# Fitting a nanobody to a site of helices and loops

How does a binder hold on to a surface that is part greasy and part polar? This site mixes leucine and tyrosine with serine, asparagine and charged side chains, spread over helices and loops. Covering the hydrophobic groups pays, but any polar group that loses its water needs a new partner.

Our target is a putative cobalt-precorrin-6B C(15)-methyltransferase (decarboxylating) from Methanosarcinales, possibly a single domain of it. Nothing here was made or tested: structures and outcomes alike are computed.

The target sequence: MGLRGVPTKEEVLAIALFKLALKGDDIVLDIGCGTGTVSLAVSNYVKKVVAIDRRREAIDVASAKIRGSENIELMEGEAKDLIPEIKSFNKAFVGGTGGLEDVLKLIRRCETIVVNAARIEVASQAVETMKDLRIFKEALIINVSKSYDLAGGIAFRSLNPVFMVVGGCL

The starting nanobody: QVQLQESGGGLVQPGGSLRLSCIASGRPYIIYRMGWFRQVPGKERTFVSGITANGGNTYYVNSVKGRFTISRDRAKNTVYLQMNSLKPEDTAVYYCAARGLTEGYQYWGQGTQVTVSS

In silico complex, binder last:
Amino acid sequence: MGLRGVPTKEEVLAIALFKLALKGDDIVLDIGCGTGTVSLAVSNYVKKVVAIDRRREAIDVASAKIRGSENIELMEGEAKDLIPEIKSFNKAFVGGTGGLEDVLKLIRRCETIVVNAARIEVASQAVETMKDLRIFKEALIINVSKSYDLAGGIAFRSLNPVFMVVGGCL
Amino acid sequence: QVQLQESGGGLVQPGGSLRLSCIASGRPYIIYRMGWFRQVPGKERTFVSGITANGGNTYYVNSVKGRFTISRDRAKNTVYLQMNSLKPEDTAVYYCAARGLTEGYQYWGQGTQVTVSS
Repeated sequence: MGLRGVPTKEEVLAIALFKLALKGDDIVLDIGCGTGTVSLAVSNYVKKVVAIDRRREAIDVASAKIRGSENIELMEGEAKDLIPEIKSFNKAFVGGTGGLEDVLKLIRRCETIVVNAARIEVASQAVETMKDLRIFKEALIINVSKSYDLAGGIAFRSLNPVFMVVGGCL
Repeated sequence: QVQLQESGGGLVQPGGSLRLSCIASGRPYIIYRMGWFRQVPGKERTFVSGITANGGNTYYVNSVKGRFTISRDRAKNTVYLQMNSLKPEDTAVYYCAARGLTEGYQYWGQGTQVTVSS
């Protein structure tokens, strides 16, 4: 059985990369990294990615996938416990984590934070926490519909929406 | 959909140099990173060096830092590995590899033999 959870869709990833505004000297956290999709993409633009997931299955899949991408460091554990051990970072992507409020407090100094959430409750918590921390910038609802063949023509299938919350310290 | 073709392997004495080349064809525009791996018989392929498609970042395994240099000619869709100060432990089949934006390395060349021997 593979990992539970859905890899970040390429359209959502493109928006996330745009919002992160990556620079070559950035050190980026990928919190709730899953199979490593975001980490692999970000690694092409930055100095280093530190990818965190509490699930051993996720770390095992990600480790195999990122072989040869030497600027990605994988860490297994709870993000709230691991982040204090990380020497330096200035941007973060949050794809899923326990203790979201605590995690946002730990990364509040980041220049840019992007939170992807499948559930409105999680997005609402991110917005509220970022406002309390005075780092909230914007929130987006991202809807994508993709074509498929149907009876010799083109029909569209809507993907589940993604809620993206953008924040950061200026 | 991406084909990779290596060249430049051969036999060289310790301390010598070789330059490997890898030409990408098919759909080279989907490549976001290219690299070199090497394989000794009976062992898994191991990473040697990598370069991003835009040439902005280069990566090396510690054992080759300072001796190997990876570079890219975008106009020719070609990646080079300049190997200097070669040692017997560098003897291996060298594979060119490529990956897309969110994928691990999944496109591979056929390999070129490098032998460092007296």

Numbering runs sequentially along each chain, without an antibody scheme. Substitutions are always in the binder, and each variant is built on and compared with the current lead, the best design so far.

## The edges of the site

We begin in CDR3 with Glu103Asp and Gly104Gln. Both original residues graze the target's Leu40, and the glycine also brushes Lys65. The variant ranks far lower, with no reliable pose. The loop may need glycine's flexibility, but we cannot separate the two substitutions.

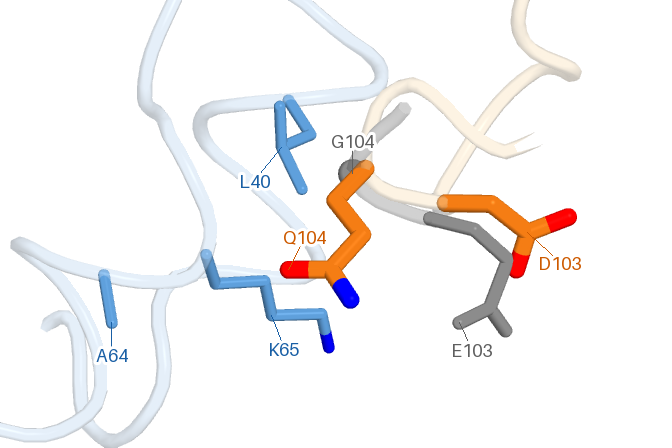
Glu103Asp and Gly104Gln near target Leu40, Ala64 and Lys65, with old side chains gray, new ones orange and target residues blue. Each close-up shows one of several predicted models, with close polar atoms joined by dashes; the text follows the consensus of the predictions, so the two can differ.

In CDR2, Tyr59Asp replaces a ring that rests against the target's Asn71. Predicted binding is much weaker, and the complex cannot be placed with confidence. Aspartate probably lacks the reach and surface of tyrosine, and its charge may sit badly near the target's Glu70.

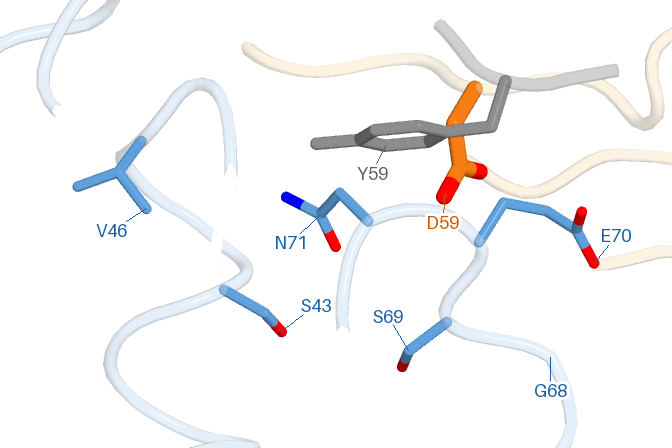
Tyr59Asp beside target Ser43, Val46 and the Gly68–Asn71 loop.

## CDR1 and the helix around Asn44

Next come Ile31Val and Arg33Ala. Ile31 has no lasting target contact, while Arg33 hydrogen-bonds to the target's Ser43, including its backbone. The modelled interface improves, and this becomes the current lead.

Val31 still makes no steady contact, but the backbones of Ala33 and Ala53 now hydrogen-bond to the target's Asn44, and the binder's Tyr32 packs against it. Binder Asn57 bonds to the backbone of target Gly24, while framework Phe47 leaves target Gly68. Removing the long arginine plausibly lets the loops settle closer, though neither substitution is tried alone.

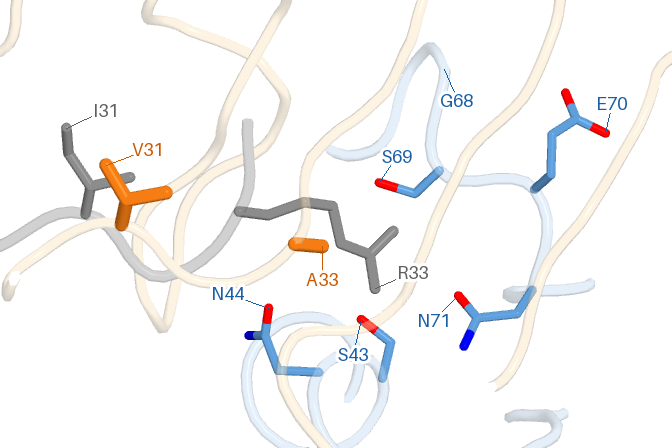
Arg33Ala and Ile31Val, with target Ser43, Asn44 and Gly68–Asn71.

Now take Tyr32Lys with Glu103Ser. The tyrosine lies against the target's Asn44 and Tyr45, and the glutamate only skims Leu40. Predicted affinity is far lower. Without a dependable pose, we cannot tell which substitution is responsible.

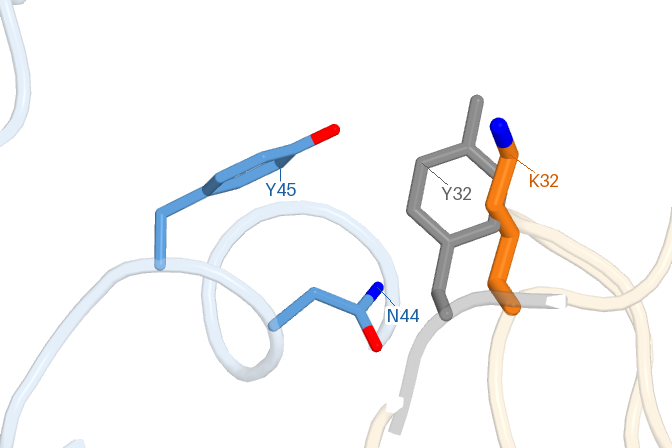
Tyr32Lys beside target Asn44 and Tyr45.

Another variant pairs Tyr32Lys with Gly100Ser, replacing that same ring and a CDR3 glycine in faint contact with target Asn44. It is markedly inferior by the score.

Lys32 only grazes Asn44, and Ser100 has no steady contact. Binder Arg99 gains a bond to Asn44 and Phe47 returns to target Gly68, but the backbone bonds from Ala33 and Ala53 vanish, as does Asn57's packing on target Lys47. Losing that close fit may explain the drop.

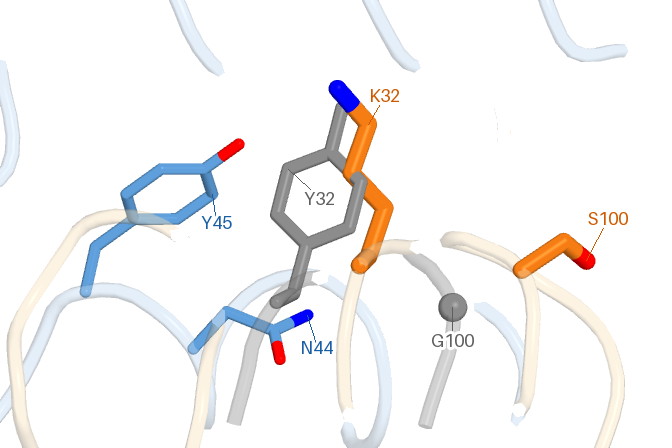
Tyr32Lys and Gly100Ser, with target Asn44 and Tyr45.

## Across CDR3 and CDR2

Consider Arg99Gln with Glu103Met. Arg99 hydrogen-bonds to the target's Leu40 backbone, Ser43 and Ser69, whereas Glu103 hardly meets Leu40. The modelled interface deteriorates sharply, leaving no trustworthy pose. A shorter, neutral glutamine may be unable to replace arginine's bonds, although methionine could share the blame.

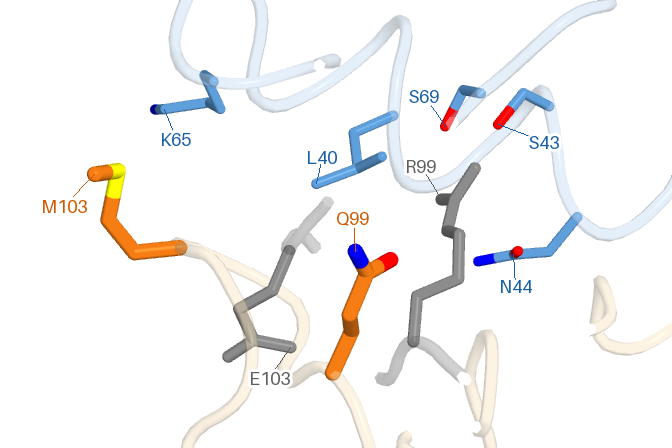
Arg99Gln and Glu103Met near target Leu40, Ser43, Asn44, Lys65 and Ser69.

Gly56Asp and Gly100Ser give side chains to two glycines, the first without a stable contact and the second just brushing target Asn44. Predicted binding is stronger, so we carry both forward.

Asp56 packs against the target's Gly24, Ser100 remains marginal, and binder Leu101 gains contact with target Leu17. Extra packing at both places may be what helps.

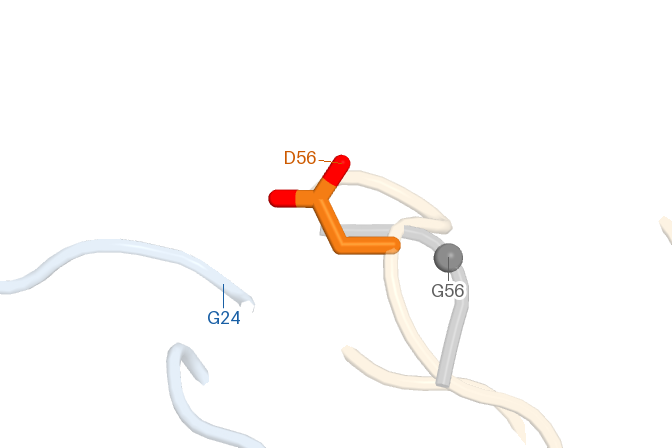
Gly56Asp beside target Gly24.

With Tyr32Phe and Arg99Val, we remove the hydroxyl from the ring lying on target Asn44 and Tyr45, along with the arginine bonded to Ser43 and the Leu40 backbone. This variant ranks much lower and has no convincing pose. Valine's side chain cannot hydrogen-bond, which makes it the likelier cause, but phenylalanine is not cleared.

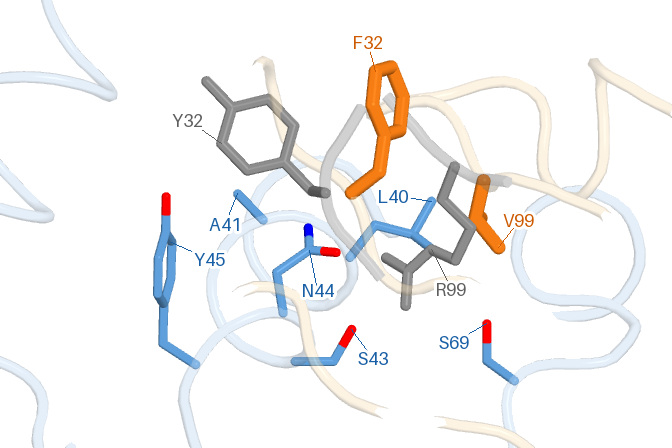
Arg99Val and Tyr32Phe laid onto the earlier design's pose, with target Leu40, Ala41, Ser43–Tyr45 and Ser69.

## Around CDR1 and the start of CDR3

Tyr29Phe alters a CDR1 residue with no regular target contact. Predicted affinity comes out far lower. Phe29 is equally detached, and binder Arg99 even regains its bond to target Ser69, so the contacts do not explain this result.

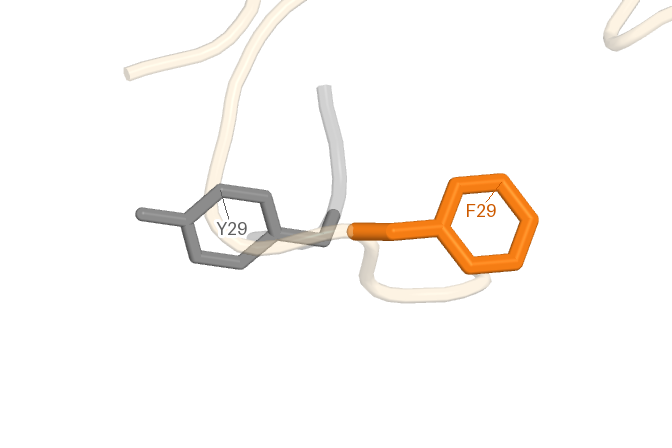
Tyr29Phe, with no target residue close enough to be drawn.

Arg99Gln returns, now with Gly104Asp. The arginine bonds to target Ser43 and the Leu40 backbone, and the glycine lightly meets Leu40 and Lys65. By the score the variant is far inferior, and its placement is uncertain. Either lost hydrogen bonds or a less pliable loop could account for that.

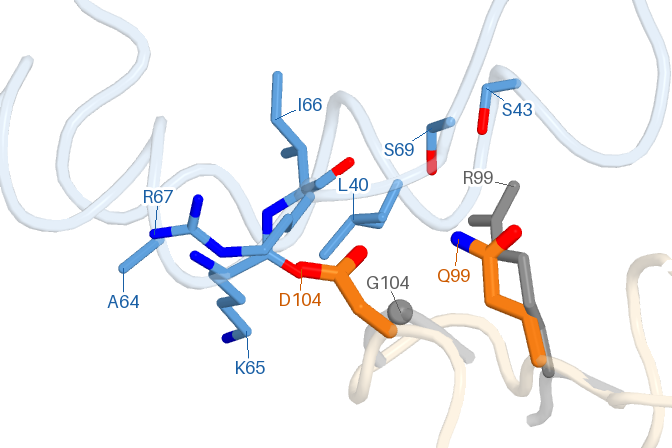
Arg99Gln and Gly104Asp laid onto the earlier design's pose, near target Leu40, Ser43, Ala64–Arg67 and Ser69.

Here is Tyr32Lys alone, again replacing the ring on target Asn44 and Tyr45. The variant ranks higher and takes over as the current lead.

Lys32 packs on Asn44 and gives up Tyr45, which does not itself explain a gain. But notice that this sequence differs from the earlier Tyr32Lys and Gly100Ser variant only by Asp56. The lysine's value seems to depend on its context, perhaps because Asp56 helps keep CDR2 seated.

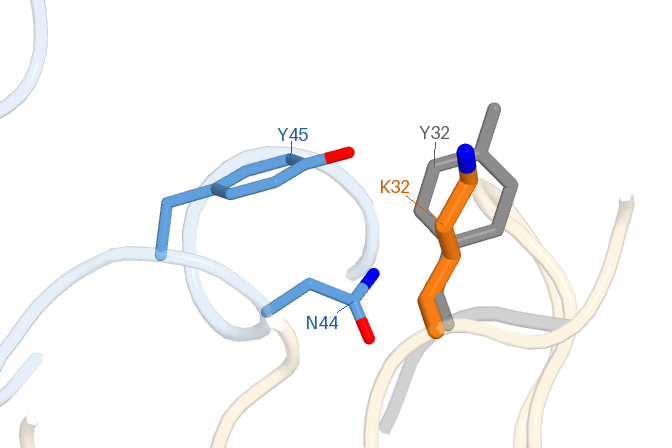
Tyr32Lys with target Asn44 and Tyr45.

## The flank near Leu40 and the neighboring loops

Glu103Ser, by itself, shortens a side chain that skims target Leu40 and Lys65. Predicted binding is essentially unchanged, and we keep the glutamate. Ser103 still grazes Leu40, suggesting that the negative charge contributes little.

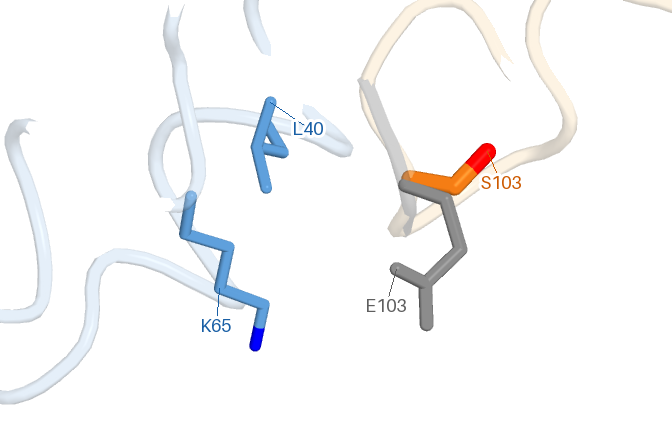
Glu103Ser near target Leu40 and Lys65.

Now combine Glu103Ser, at that same fringe, with Pro28Thr, where the proline has no persistent target contact. The modelled interface deteriorates badly, and no pose is secure. Since serine alone is neutral, suspicion falls on Pro28Thr or the combination. Proline's rigidity may help shape CDR1.

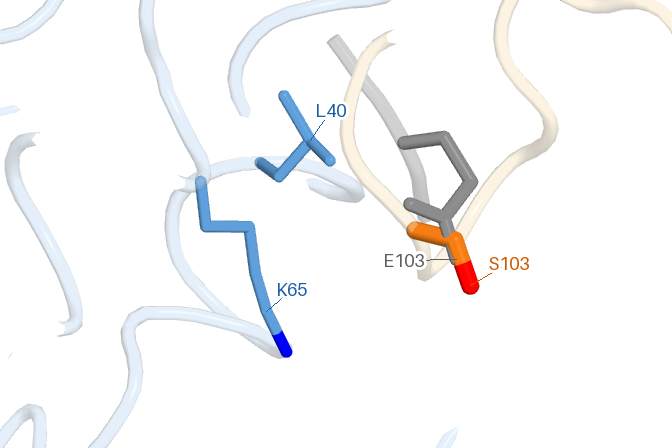
Glu103Ser, from the variant also carrying Pro28Thr, near target Leu40 and Lys65.

Asn54Met and Ser100Glu change two residues in light contact with target Asn44, the asparagine also brushing Tyr45. Predicted affinity is much lower, without a credible pose. Either longer side chain might crowd the helix.

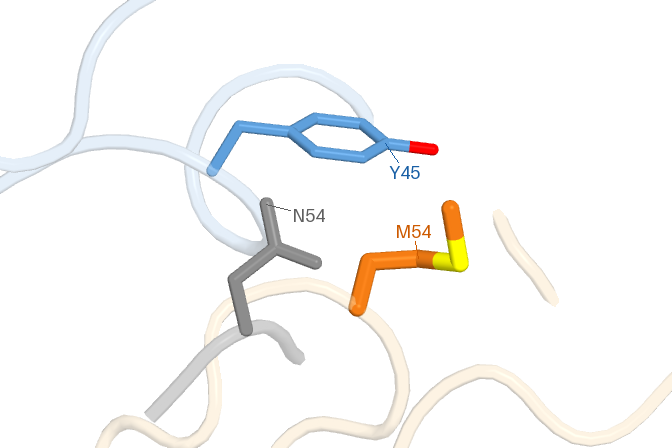
Asn54Met beside target Tyr45.

Glu103Trp puts a large aromatic ring where glutamate just reaches target Leu40 and Lys65. It ranks far below the current lead, and the model finds no firm placement. As serine is tolerated, excess bulk is a likelier reason than lost charge.

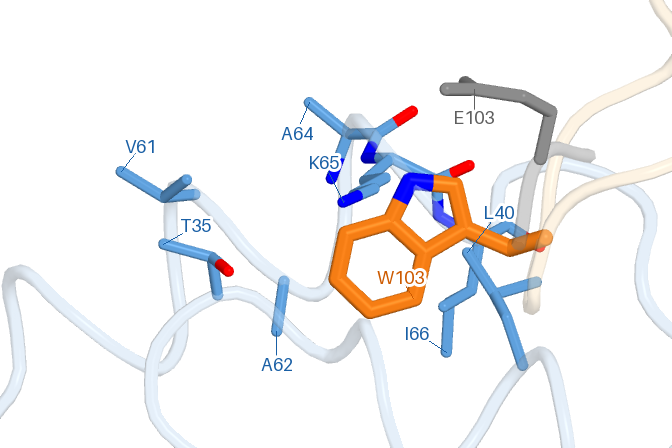
Glu103Trp laid onto the earlier design's pose, among target Thr35, Leu40, Val61, Ala62 and Ala64–Ile66.

Asp56Glu and Arg99Lys each preserve a charge. Asp56 rests on target Gly24, and Arg99 bonds to Ser43 and the Leu40 backbone. The two designs rank about level, so the current lead stays.

Glu56 keeps the packing and adds a hydrogen bond to the Gly24 backbone. Lys99 bonds to Ser43 and Ser69 but loses Leu40. A long, positive donor seems to serve in either form, though a gain at one position could mask a loss at the other.

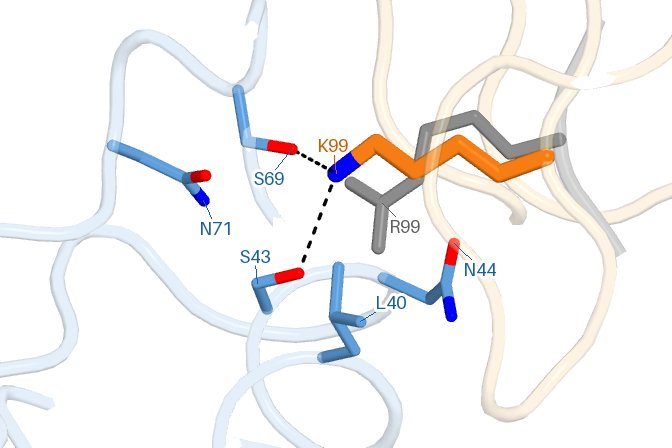
Arg99Lys with target Leu40, Ser43, Asn44, Ser69 and Asn71.

## What this target asks of a binder

The best design carries Ile31Val, Tyr32Lys, Arg33Ala, Gly56Asp and Gly100Ser. It ranks far above the start, with a confidently predicted interface.

Its sequence: QVQLQESGGGLVQPGGSLRLSCIASGRPYIVKAMGWFRQVPGKERTFVSGITANGDNTYYVNSVKGRFTISRDRAKNTVYLQMNSLKPEDTAVYYCAARSLTEGYQYWGQGTQVTVSS

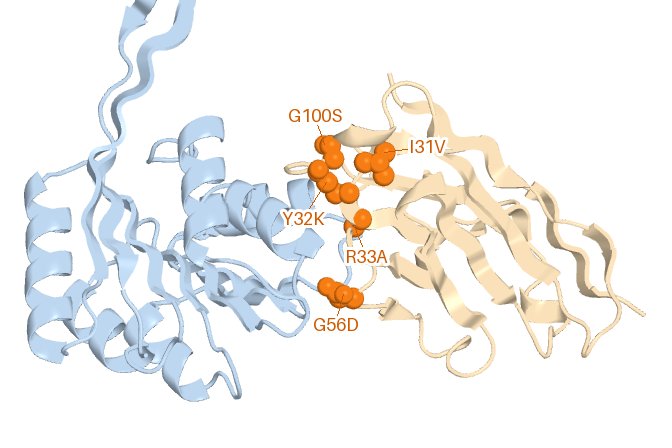
The final complex, with the target pale blue, the binder pale orange and side chains that differ from the start as orange spheres.

The predictions favor a close fit around the target's Asn44, which receives backbone hydrogen bonds from binder Ala33, Ala53 and Leu101. That suggests a small side chain at 33, with lysine at 32 once Asp56 is present. Position 99 appears to need a long, positive donor for target Ser43, while Leu101 supplies hydrophobic packing against target Leu17, Ala41 and Tyr45.

On the target's loops, the models favor an acidic residue at binder position 56 beside Gly24, and tyrosine at 59, which packs on Glu70 and Asn71 and hydrogen-bonds to Asn71 and the backbones of Val46 and Lys47. Binder Tyr105 likewise offers both ring and hydrogen bond to target Glu70, though it is never varied.

The predictions argue against aspartate at 59, tryptophan at 103 and phenylalanine at 29. On the less certain evidence of paired substitutions, they also favor keeping Pro28 and Gly104, and avoiding neutral residues at 99 or long side chains at 54 and 100.